The starting design is a nanobody that sits against a largely helical surface of its target, a VOC domain-containing protein from Bacillota. Every structure and outcome here comes from computation, and none from a laboratory measurement.

Target sequence: MNIQFHHIQITVNDVKKAEGFYDQLFAVLDFDLQKKYSGYLEHADMEVVEYIGDSFDFGICSPRKEWKNEKIDSRKPGSVQHIAFKAESREVVDAIFPKIKALGVKILHDRPMEYKERIAPNYYALFFESPEGIRFELFHYA

Starting nanobody: QVQLQESGGGLVQAGGSLRLSCAASGSLTRILFMGWYRQAPGKQREFVAISHKHVTAEAGSVKGRFTISRDNAKNTVYLQMNSLEPEDTAVYYCNVLGIEGNYWGQGTQVTVSA

In silico complex, binder last:
Amino acid sequence: MNIQFHHIQITVNDVKKAEGFYDQLFAVLDFDLQKKYSGYLEHADMEVVEYIGDSFDFGICSPRKEWKNEKIDSRKPGSVQHIAFKAESREVVDAIFPKIKALGVKILHDRPMEYKERIAPNYYALFFESPEGIRFELFHYA
Amino acid sequence: QVQLQESGGGLVQAGGSLRLSCAASGSLTRILFMGWYRQAPGKQREFVAISHKHVTAEAGSVKGRFTISRDNAKNTVYLQMNSLEPEDTAVYYCNVLGIEGNYWGQGTQVTVSA
């Protein structure tokens, strides 16, 4: 039995505005944006944009109208606390960091950091937020 | 697909200046980032400078000495390198990130003699 993580879809406040940011983020992360798909699911009254990757896909979608002004907070139950992308090396994290910084996003400690965490002794991670406050991590450990 | 034409490298005396240029051609519809990375012998490739829309940034080690600029009409990025030091000796790589993909130049050697 070989079950693999295939995709995640997250709800954003404004899909078209978020698409402007996520296009740039996923280009930086080497997704092939020519594979990007946009659509509207009539039965759900839901806009979607899907970024197609080599190992998994990442989607953003619109909220129901009663929630479109909901404040995003990573500590609300059921919300996304963060999403992590694994880089093949520390050098890749360092090479990508200037591009993430150029997007104008909030970056924890303004740089990638080494962490002596229970997870791994050589853990190197860049933590940043989307403009709406959804948390992301780009990391490497050996 | 996309071709990157780098020029402007060479041998220069410490304290001197060089101007690198990189012209992108081919099937490009929208360029998001243009920039420069470098790799010294025995070291990993490191960030030098990046241009994104009206935002530019240079690595701390070259800030104040190197200036990136971009001519969007020609899909060309430049690196003005002033006050060069021997530690700047490296192969300099143009990097262009567009909707179609992430492209790297073949590299141009910059050698700074003491």

Residues are numbered sequentially along each chain, without an antibody numbering scheme. The binder's Phe33, in CDR1, lies against target Val28, Lys99 and Leu103. In CDR2, Ile50 rests on target Lys99 and His52 hydrogen-bonds to target Gln24. In CDR3, Asn95 hydrogen-bonds to that same lysine, Leu97 covers target Ala27 and Val28, and Ile99 meets target Leu33.

The framework takes part too: Tyr37 hydrogen-bonds to the backbone of target Ala95, while Gln44 and Phe47 lean on target Glu91 and Pro98, respectively. This design is our first lead, and each mutant is built on and compared with the current lead.

We begin with I99L in CDR3, where the isoleucine packs against target Leu33. Might this mutant be expected to bind the target more poorly?

Result: No; binding should be similar. The leucine only grazes target Asp23 and Leu33, which suggests that the exact shape of this side chain matters little. The lead keeps Ile99.

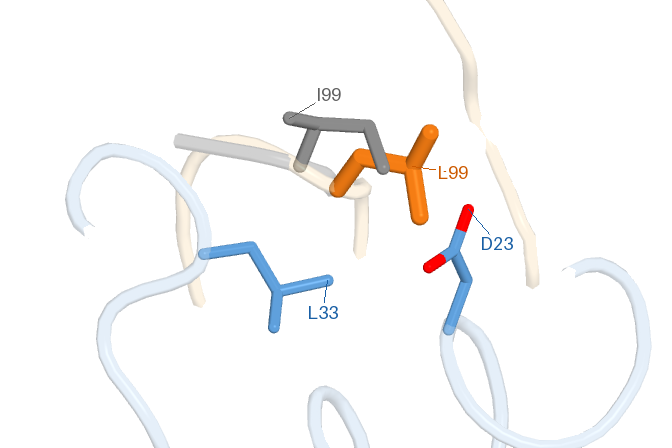
I99L near target Asp23 and Leu33, with the old side chain gray, the new one orange and the target's residues blue. Here and below, any dashes link polar atoms that lie close in one sampled model; some don't hold up in repeat predictions, and the text doesn't count them.

H52I replaces the CDR2 histidine that hydrogen-bonds to target Gln24. I'm tempted to drop it from the panel. Would that mean missing a better binder?

Result: No, drop it; predicted binding declines sharply, and the mutant finds no reliable placement on the target. An isoleucine side chain cannot form hydrogen bonds, so the lost polar link is a likely cause, though the different shape may also matter.

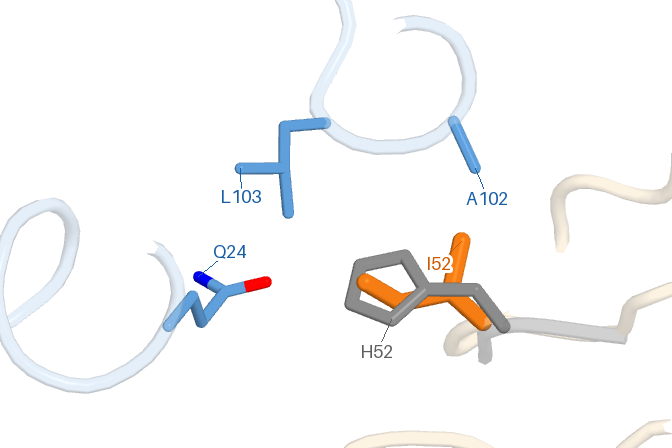
H52I with target Gln24, Ala102 and Leu103.

F33V shrinks the CDR1 residue that lies against target Val28, Lys99 and Leu103. Is the nanobody predicted to be a worse binder after this change than the current lead is?

Result: Yes, it is predicted to bind far worse, and its position becomes uncertain. Valine is still hydrophobic, but probably too short to span these residues as the ring does.

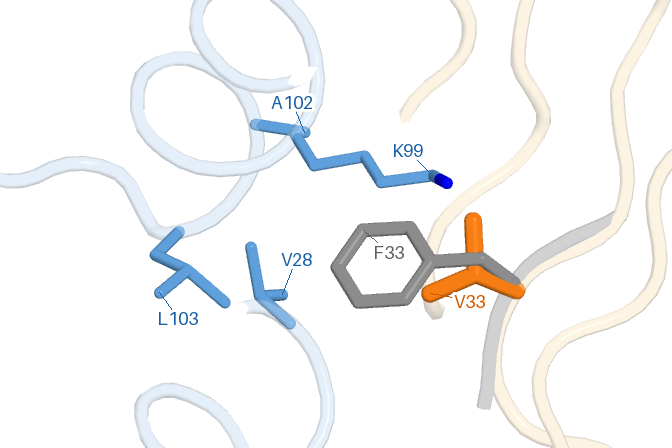
F33V laid onto the lead's pose, with target Val28, Lys99, Ala102 and Leu103.

A57Y puts a large aromatic residue in CDR2, where the alanine has no consistent contact with the target. Does it undermine what the current lead is modelled to do well?

Result: No, it builds on it, with better predicted binding. Tyr57 packs against target Pro98 and Lys101 and hydrogen-bonds to that lysine. Elsewhere, the binder's Tyr37 gains a hydrogen bond to target Lys99.

Proline rings and the carbon stems of lysines are good partners for an aromatic face, so the tyrosine plausibly uses surface that alanine cannot reach. A57Y is carried forward in the new lead.

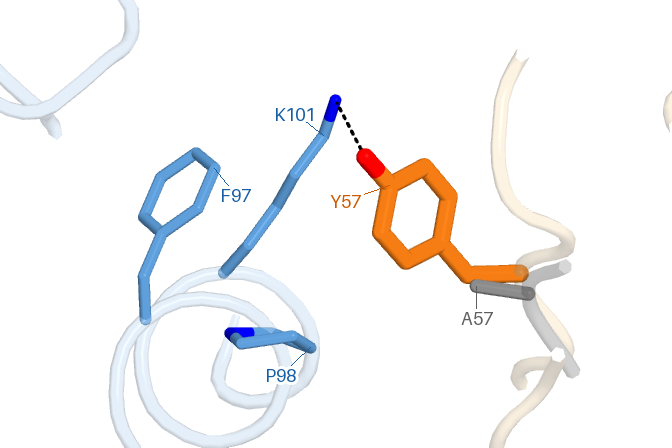
A57Y with target Phe97, Pro98 and Lys101.

Now take L32F and F33K together in CDR1. In the current lead, Leu32 touches target Gln24, and Phe33 contacts target Val28, Lys99, Ala102 and Leu103. Could the pair give the binder a tighter hold?

Result: No, a much looser hold is predicted, with no dependable binding arrangement. Lys33 would bring a positive charge to a mostly nonpolar patch beside target Lys99. That makes it the natural suspect, but this mutant cannot separate the two changes.

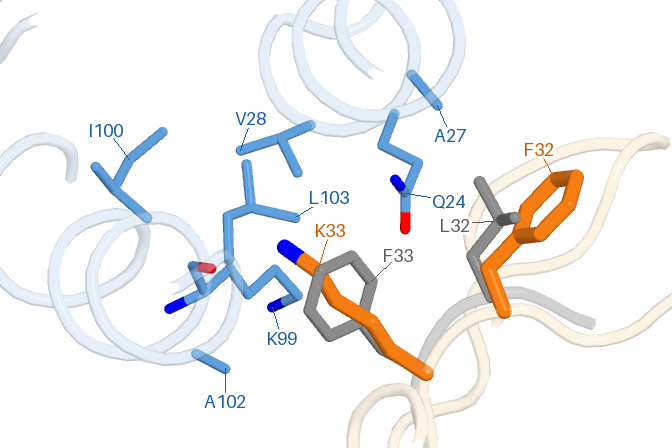
L32F and F33K laid onto the lead's pose, with target residues including Gln24, Val28, Lys99 and Leu103.

I50P puts proline in place of the CDR2 isoleucine that rests on target Lys99. Might this mutant be expected to bind more poorly?

Result: Yes, poorer binding is expected. Pro50 makes no lasting contact, and the binder shifts. Its Phe33 leaves target Val28 and Leu103 for Pro98, its Ile99 picks up target Asp23 and Gln24, and Tyr37 loses its bond to target Lys99. Proline has less reach and restricts the backbone, either of which could unseat the binder.

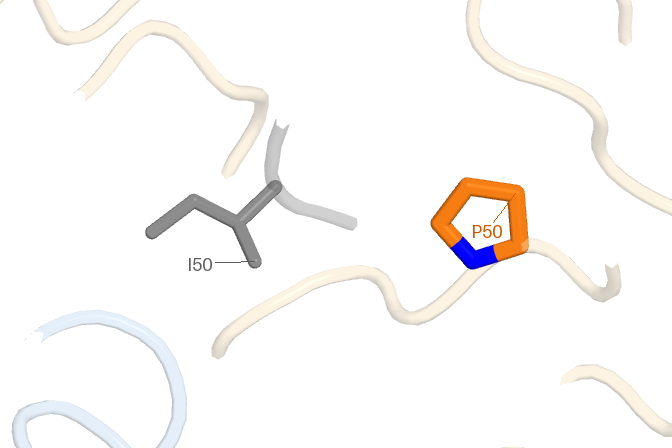
I50P, with the old binder laid onto the new pose and no target residue close enough to draw.

F33Y adds a hydroxyl to the ring that contacts target Val28, Lys99, Ala102 and Leu103. With it comes I99T, a smaller, more polar replacement for the CDR3 residue on target Leu33. Would dropping this mutant mean missing a better binder?

Result: No, drop it; computed binding falls steeply, and no convincing pose emerges. Burying a hydroxyl without a partner is costly and may be the trouble at position 33, although the threonine could contribute.

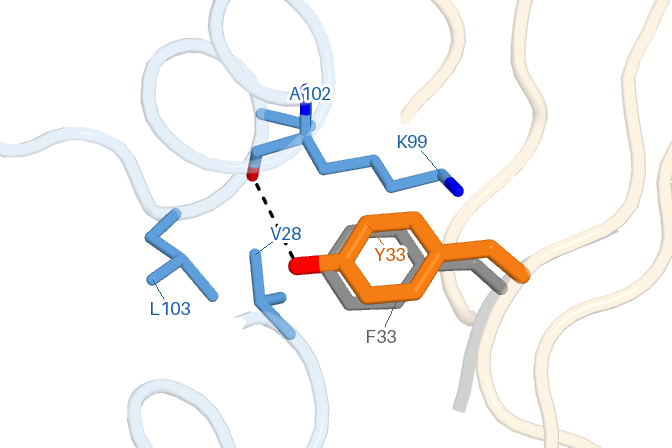
F33Y with target Val28, Lys99, Ala102 and Leu103.

N95F exchanges the CDR3 asparagine, which hydrogen-bonds to target Lys99, for an aromatic residue. Is the nanobody predicted to be a worse binder than the current lead?

Result: Yes, far worse in the prediction, and it cannot be placed with confidence. The change probably takes a hydrogen-bond acceptor away from the lysine while crowding the space around it.

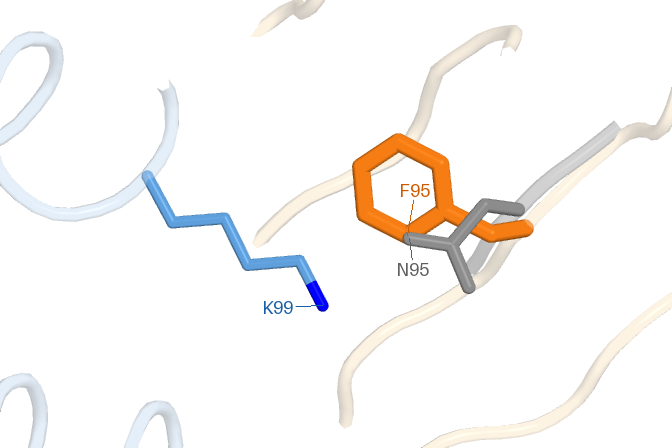
N95F with target Lys99.

V55Y enlarges a CDR2 valine that only brushes target Ala102. Does it undermine the current lead's predicted binding?

Result: Yes, it undermines it severely in the model. Tyr55 does pack against target Ala102, but the binder's Tyr37 loses its hydrogen bond to target Lys99, and Leu97 loses contact with the same lysine. The added bulk may nudge the binder so that a peripheral gain costs more central contacts.

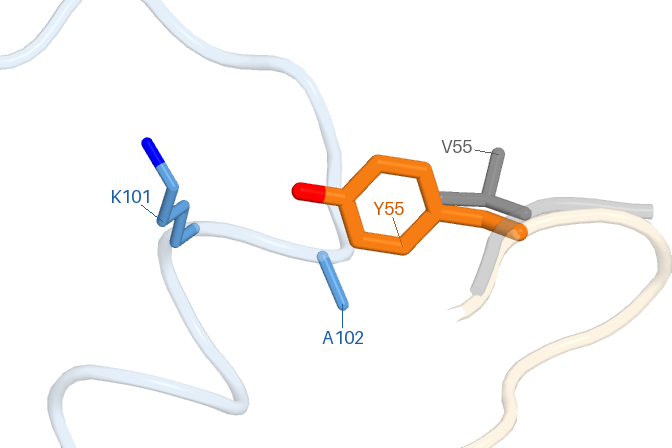
V55Y with target Lys101 and Ala102.

F33V comes up again, now on the lead that carries Tyr57, where Phe33 touches target Val28, Lys99, Ala102 and Leu103. Could it give a tighter hold in this setting?

Result: No, the predicted hold is far looser, and the placement is again unreliable. The extra contacts from Tyr57 apparently cannot make up for the missing ring.

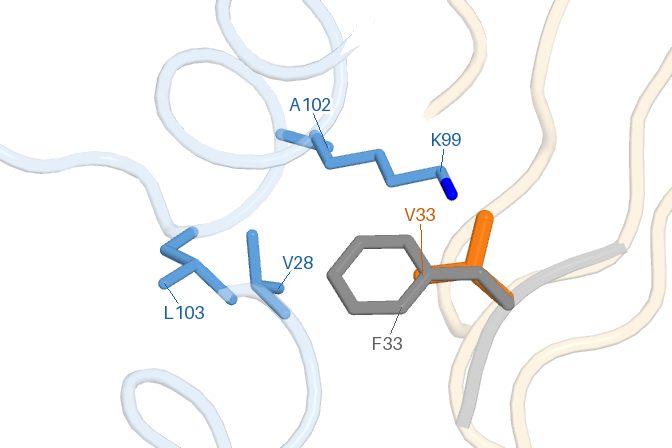
F33V with target Val28, Lys99, Ala102 and Leu103.

Consider R30K with I99D. The binder's Arg30, in CDR1, makes only glancing contact with target Asp23, and its Ile99, in CDR3, packs against target Leu33. Might this mutant be expected to bind more poorly?

Result: No; it should bind better. Lys30 has no regular partner, while Asp99 stays against target Leu33 and forms a backbone-to-backbone hydrogen bond with it. The binder's Leu32 loses its contact with target Gln24.

Because the new bond uses main-chain atoms, the gain may reflect how the loop settles more than the aspartate's charge. Neither change is tested alone, so neither gets the credit, and both enter the new lead.

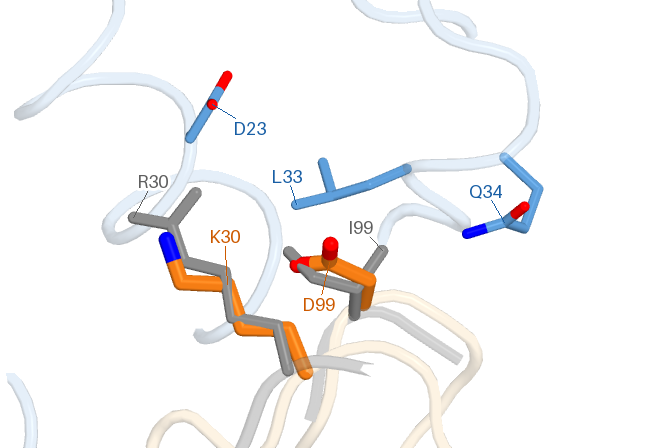
R30K and I99D with target Asp23, Leu33 and Gln34.

E100R reverses the charge of a CDR3 residue that lies against target Gln34. I'm tempted to leave it out. Would I be missing a better binder?

Result: No, it is predicted to bind about the same. Arg100 keeps the contact and adds a hydrogen bond to target Gln34, and the binder's Gln44 gains one to target Glu91. Such bonds may offer little over those the same groups make with water. Glu100 stays in the lead.

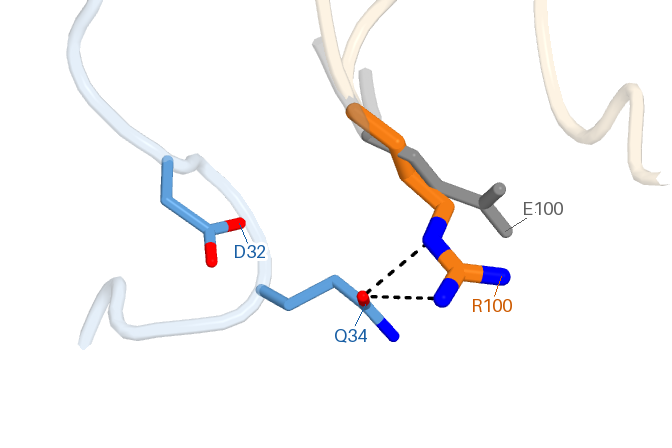
E100R with target Asp32 and Gln34.

L97D and N102V both fall in CDR3. Leu97 covers target Ala27, Val28 and Lys99, while Asn102 just reaches target Asp30. Is this mutant expected to be a worse binder than the current lead?

Result: Yes, it is expected to bind far worse, despite several new contacts. Asp97 forms a salt bridge with target Lys99, and Val102 packs on target Asp30 with a backbone hydrogen bond. The binder's Tyr57 and Glu100 also pick up hydrogen bonds to target Lys101 and Gln34, respectively.

However, position 97 no longer covers target Ala27 and Val28, Tyr37 loses its bond to target Lys99, and His52 comes off target Ala102. Trading hydrophobic packing for a charge pair looks like a poor bargain here, though N102V may share the blame.

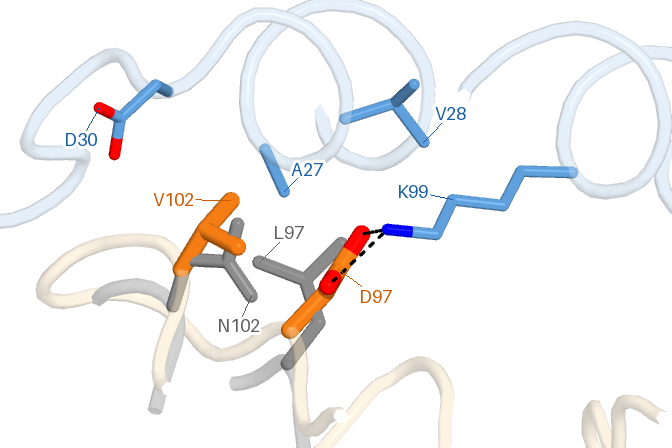
L97D and N102V with target Ala27, Val28, Asp30 and Lys99.

F33W enlarges the CDR1 ring, which in the current lead rests on target Val28 and Lys99. Does it undermine what the lead is modelled to do well?

Result: Yes, predicted binding suffers greatly, and no trustworthy pose is found. Tryptophan is probably too large. Since valine also fares badly, the site seems to select for size and shape as well as hydrophobicity.

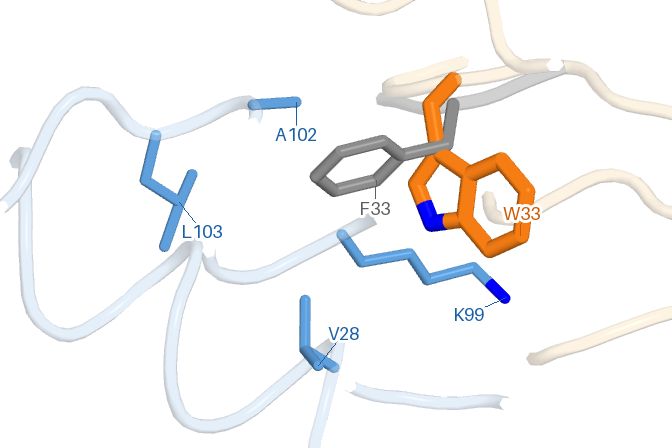
F33W laid onto the lead's pose, with target Val28, Lys99, Ala102 and Leu103.

L32Y changes the neighboring CDR1 residue, a leucine that now only skims target Ala27. Could it give the binder a tighter hold?

Result: Yes, a tighter hold is predicted. Tyr32 lies across target Gln24, Ala27 and Leu33, and the binder's His52 gains contact with target Leu103. Asp99 gives up its backbone bond with target Leu33 and Glu100 comes off target Gln34, but the broader packing seems to outweigh those losses.

L32Y joins the lead. That a ring suits this position strengthens the suspicion that F33K was the problem in the earlier pair with L32F.

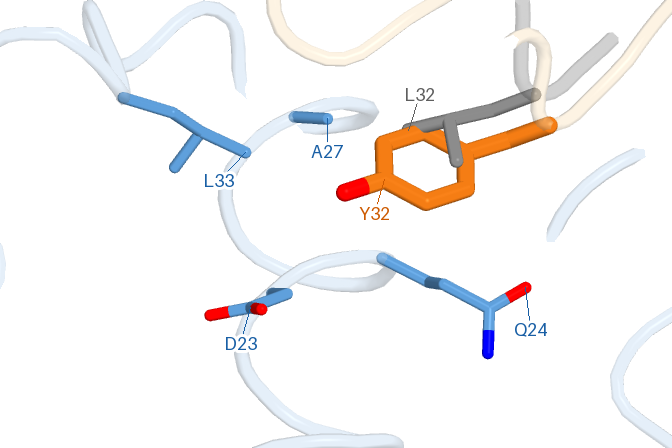
L32Y with target Asp23, Gln24, Ala27 and Leu33.

G98I adds a branched side chain to a CDR3 glycine that barely reaches target Ala27. Might this mutant be expected to bind more poorly?

Result: Yes, much poorer binding is expected. Ile98 finds no stable contact. The binder's Asp99 and Glu100 recover their contacts with target Leu33 and Gln34, and Asn102 gains a hydrogen bond to target Lys99. But Tyr37 loses its bond to that lysine, Leu97 loses its packing there, and His52 leaves target Leu103. Glycine may allow a loop shape that isoleucine cannot adopt, and the lead keeps it.

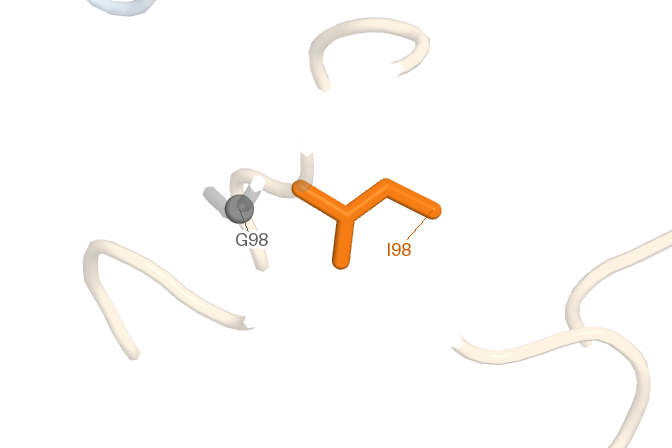
G98I, with no target residue close enough to draw.

The best design overall is therefore the lead carrying R30K, L32Y, A57Y and I99D. It is predicted to bind far better than the starting nanobody, with a confidently modelled interface.

Final nanobody: QVQLQESGGGLVQAGGSLRLSCAASGSLTKIYFMGWYRQAPGKQREFVAISHKHVTYEAGSVKGRFTISRDNAKNTVYLQMNSLEPEDTAVYYCNVLGDEGNYWGQGTQVTVSA

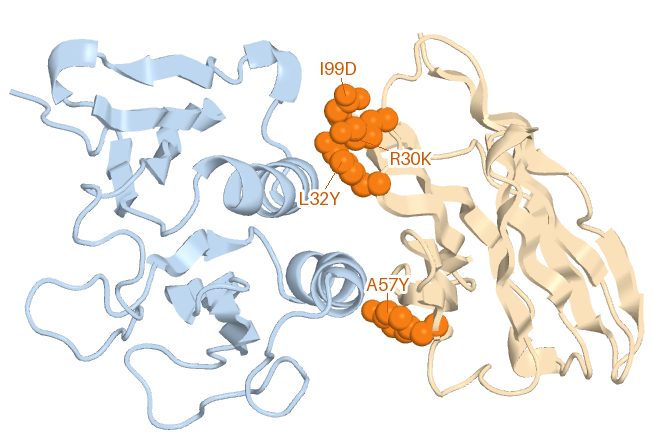
The final complex, with the target pale blue, the binder pale orange and the side chains that differ from the start as orange spheres.

So what does this target want from a binder? The predictions favor a nonpolar core: phenylalanine at binder position 33 against target Val28, Lys99 and Leu103, flanked by Ile50 and Leu97. They favor polar partners too, with His52 bonding to target Gln24 and the backbone of Ala102, and Asn95 and Tyr37 bonding to target Lys99. Every mutant noted as losing that Tyr37 bond is predicted to bind worse.

Around this core, the predictions favor tyrosine at binder position 32, over target Gln24, Ala27 and Leu33, and at 57, over target Pro98 and Lys101. Binder positions 99 and 100 appear more tolerant, and the final Asp99 makes a backbone hydrogen bond to target Gln34.

The predictions argue against resizing Phe33, making His52 or Asn95 hydrophobic, placing proline at 50, or adding bulk at 55 or 98. Less certainly, because these changes come in pairs, they disfavor polar or charged groups at 33 and 97. New contacts seem to pay only when the packing and hydrogen bonds around target Val28 and Lys99 survive.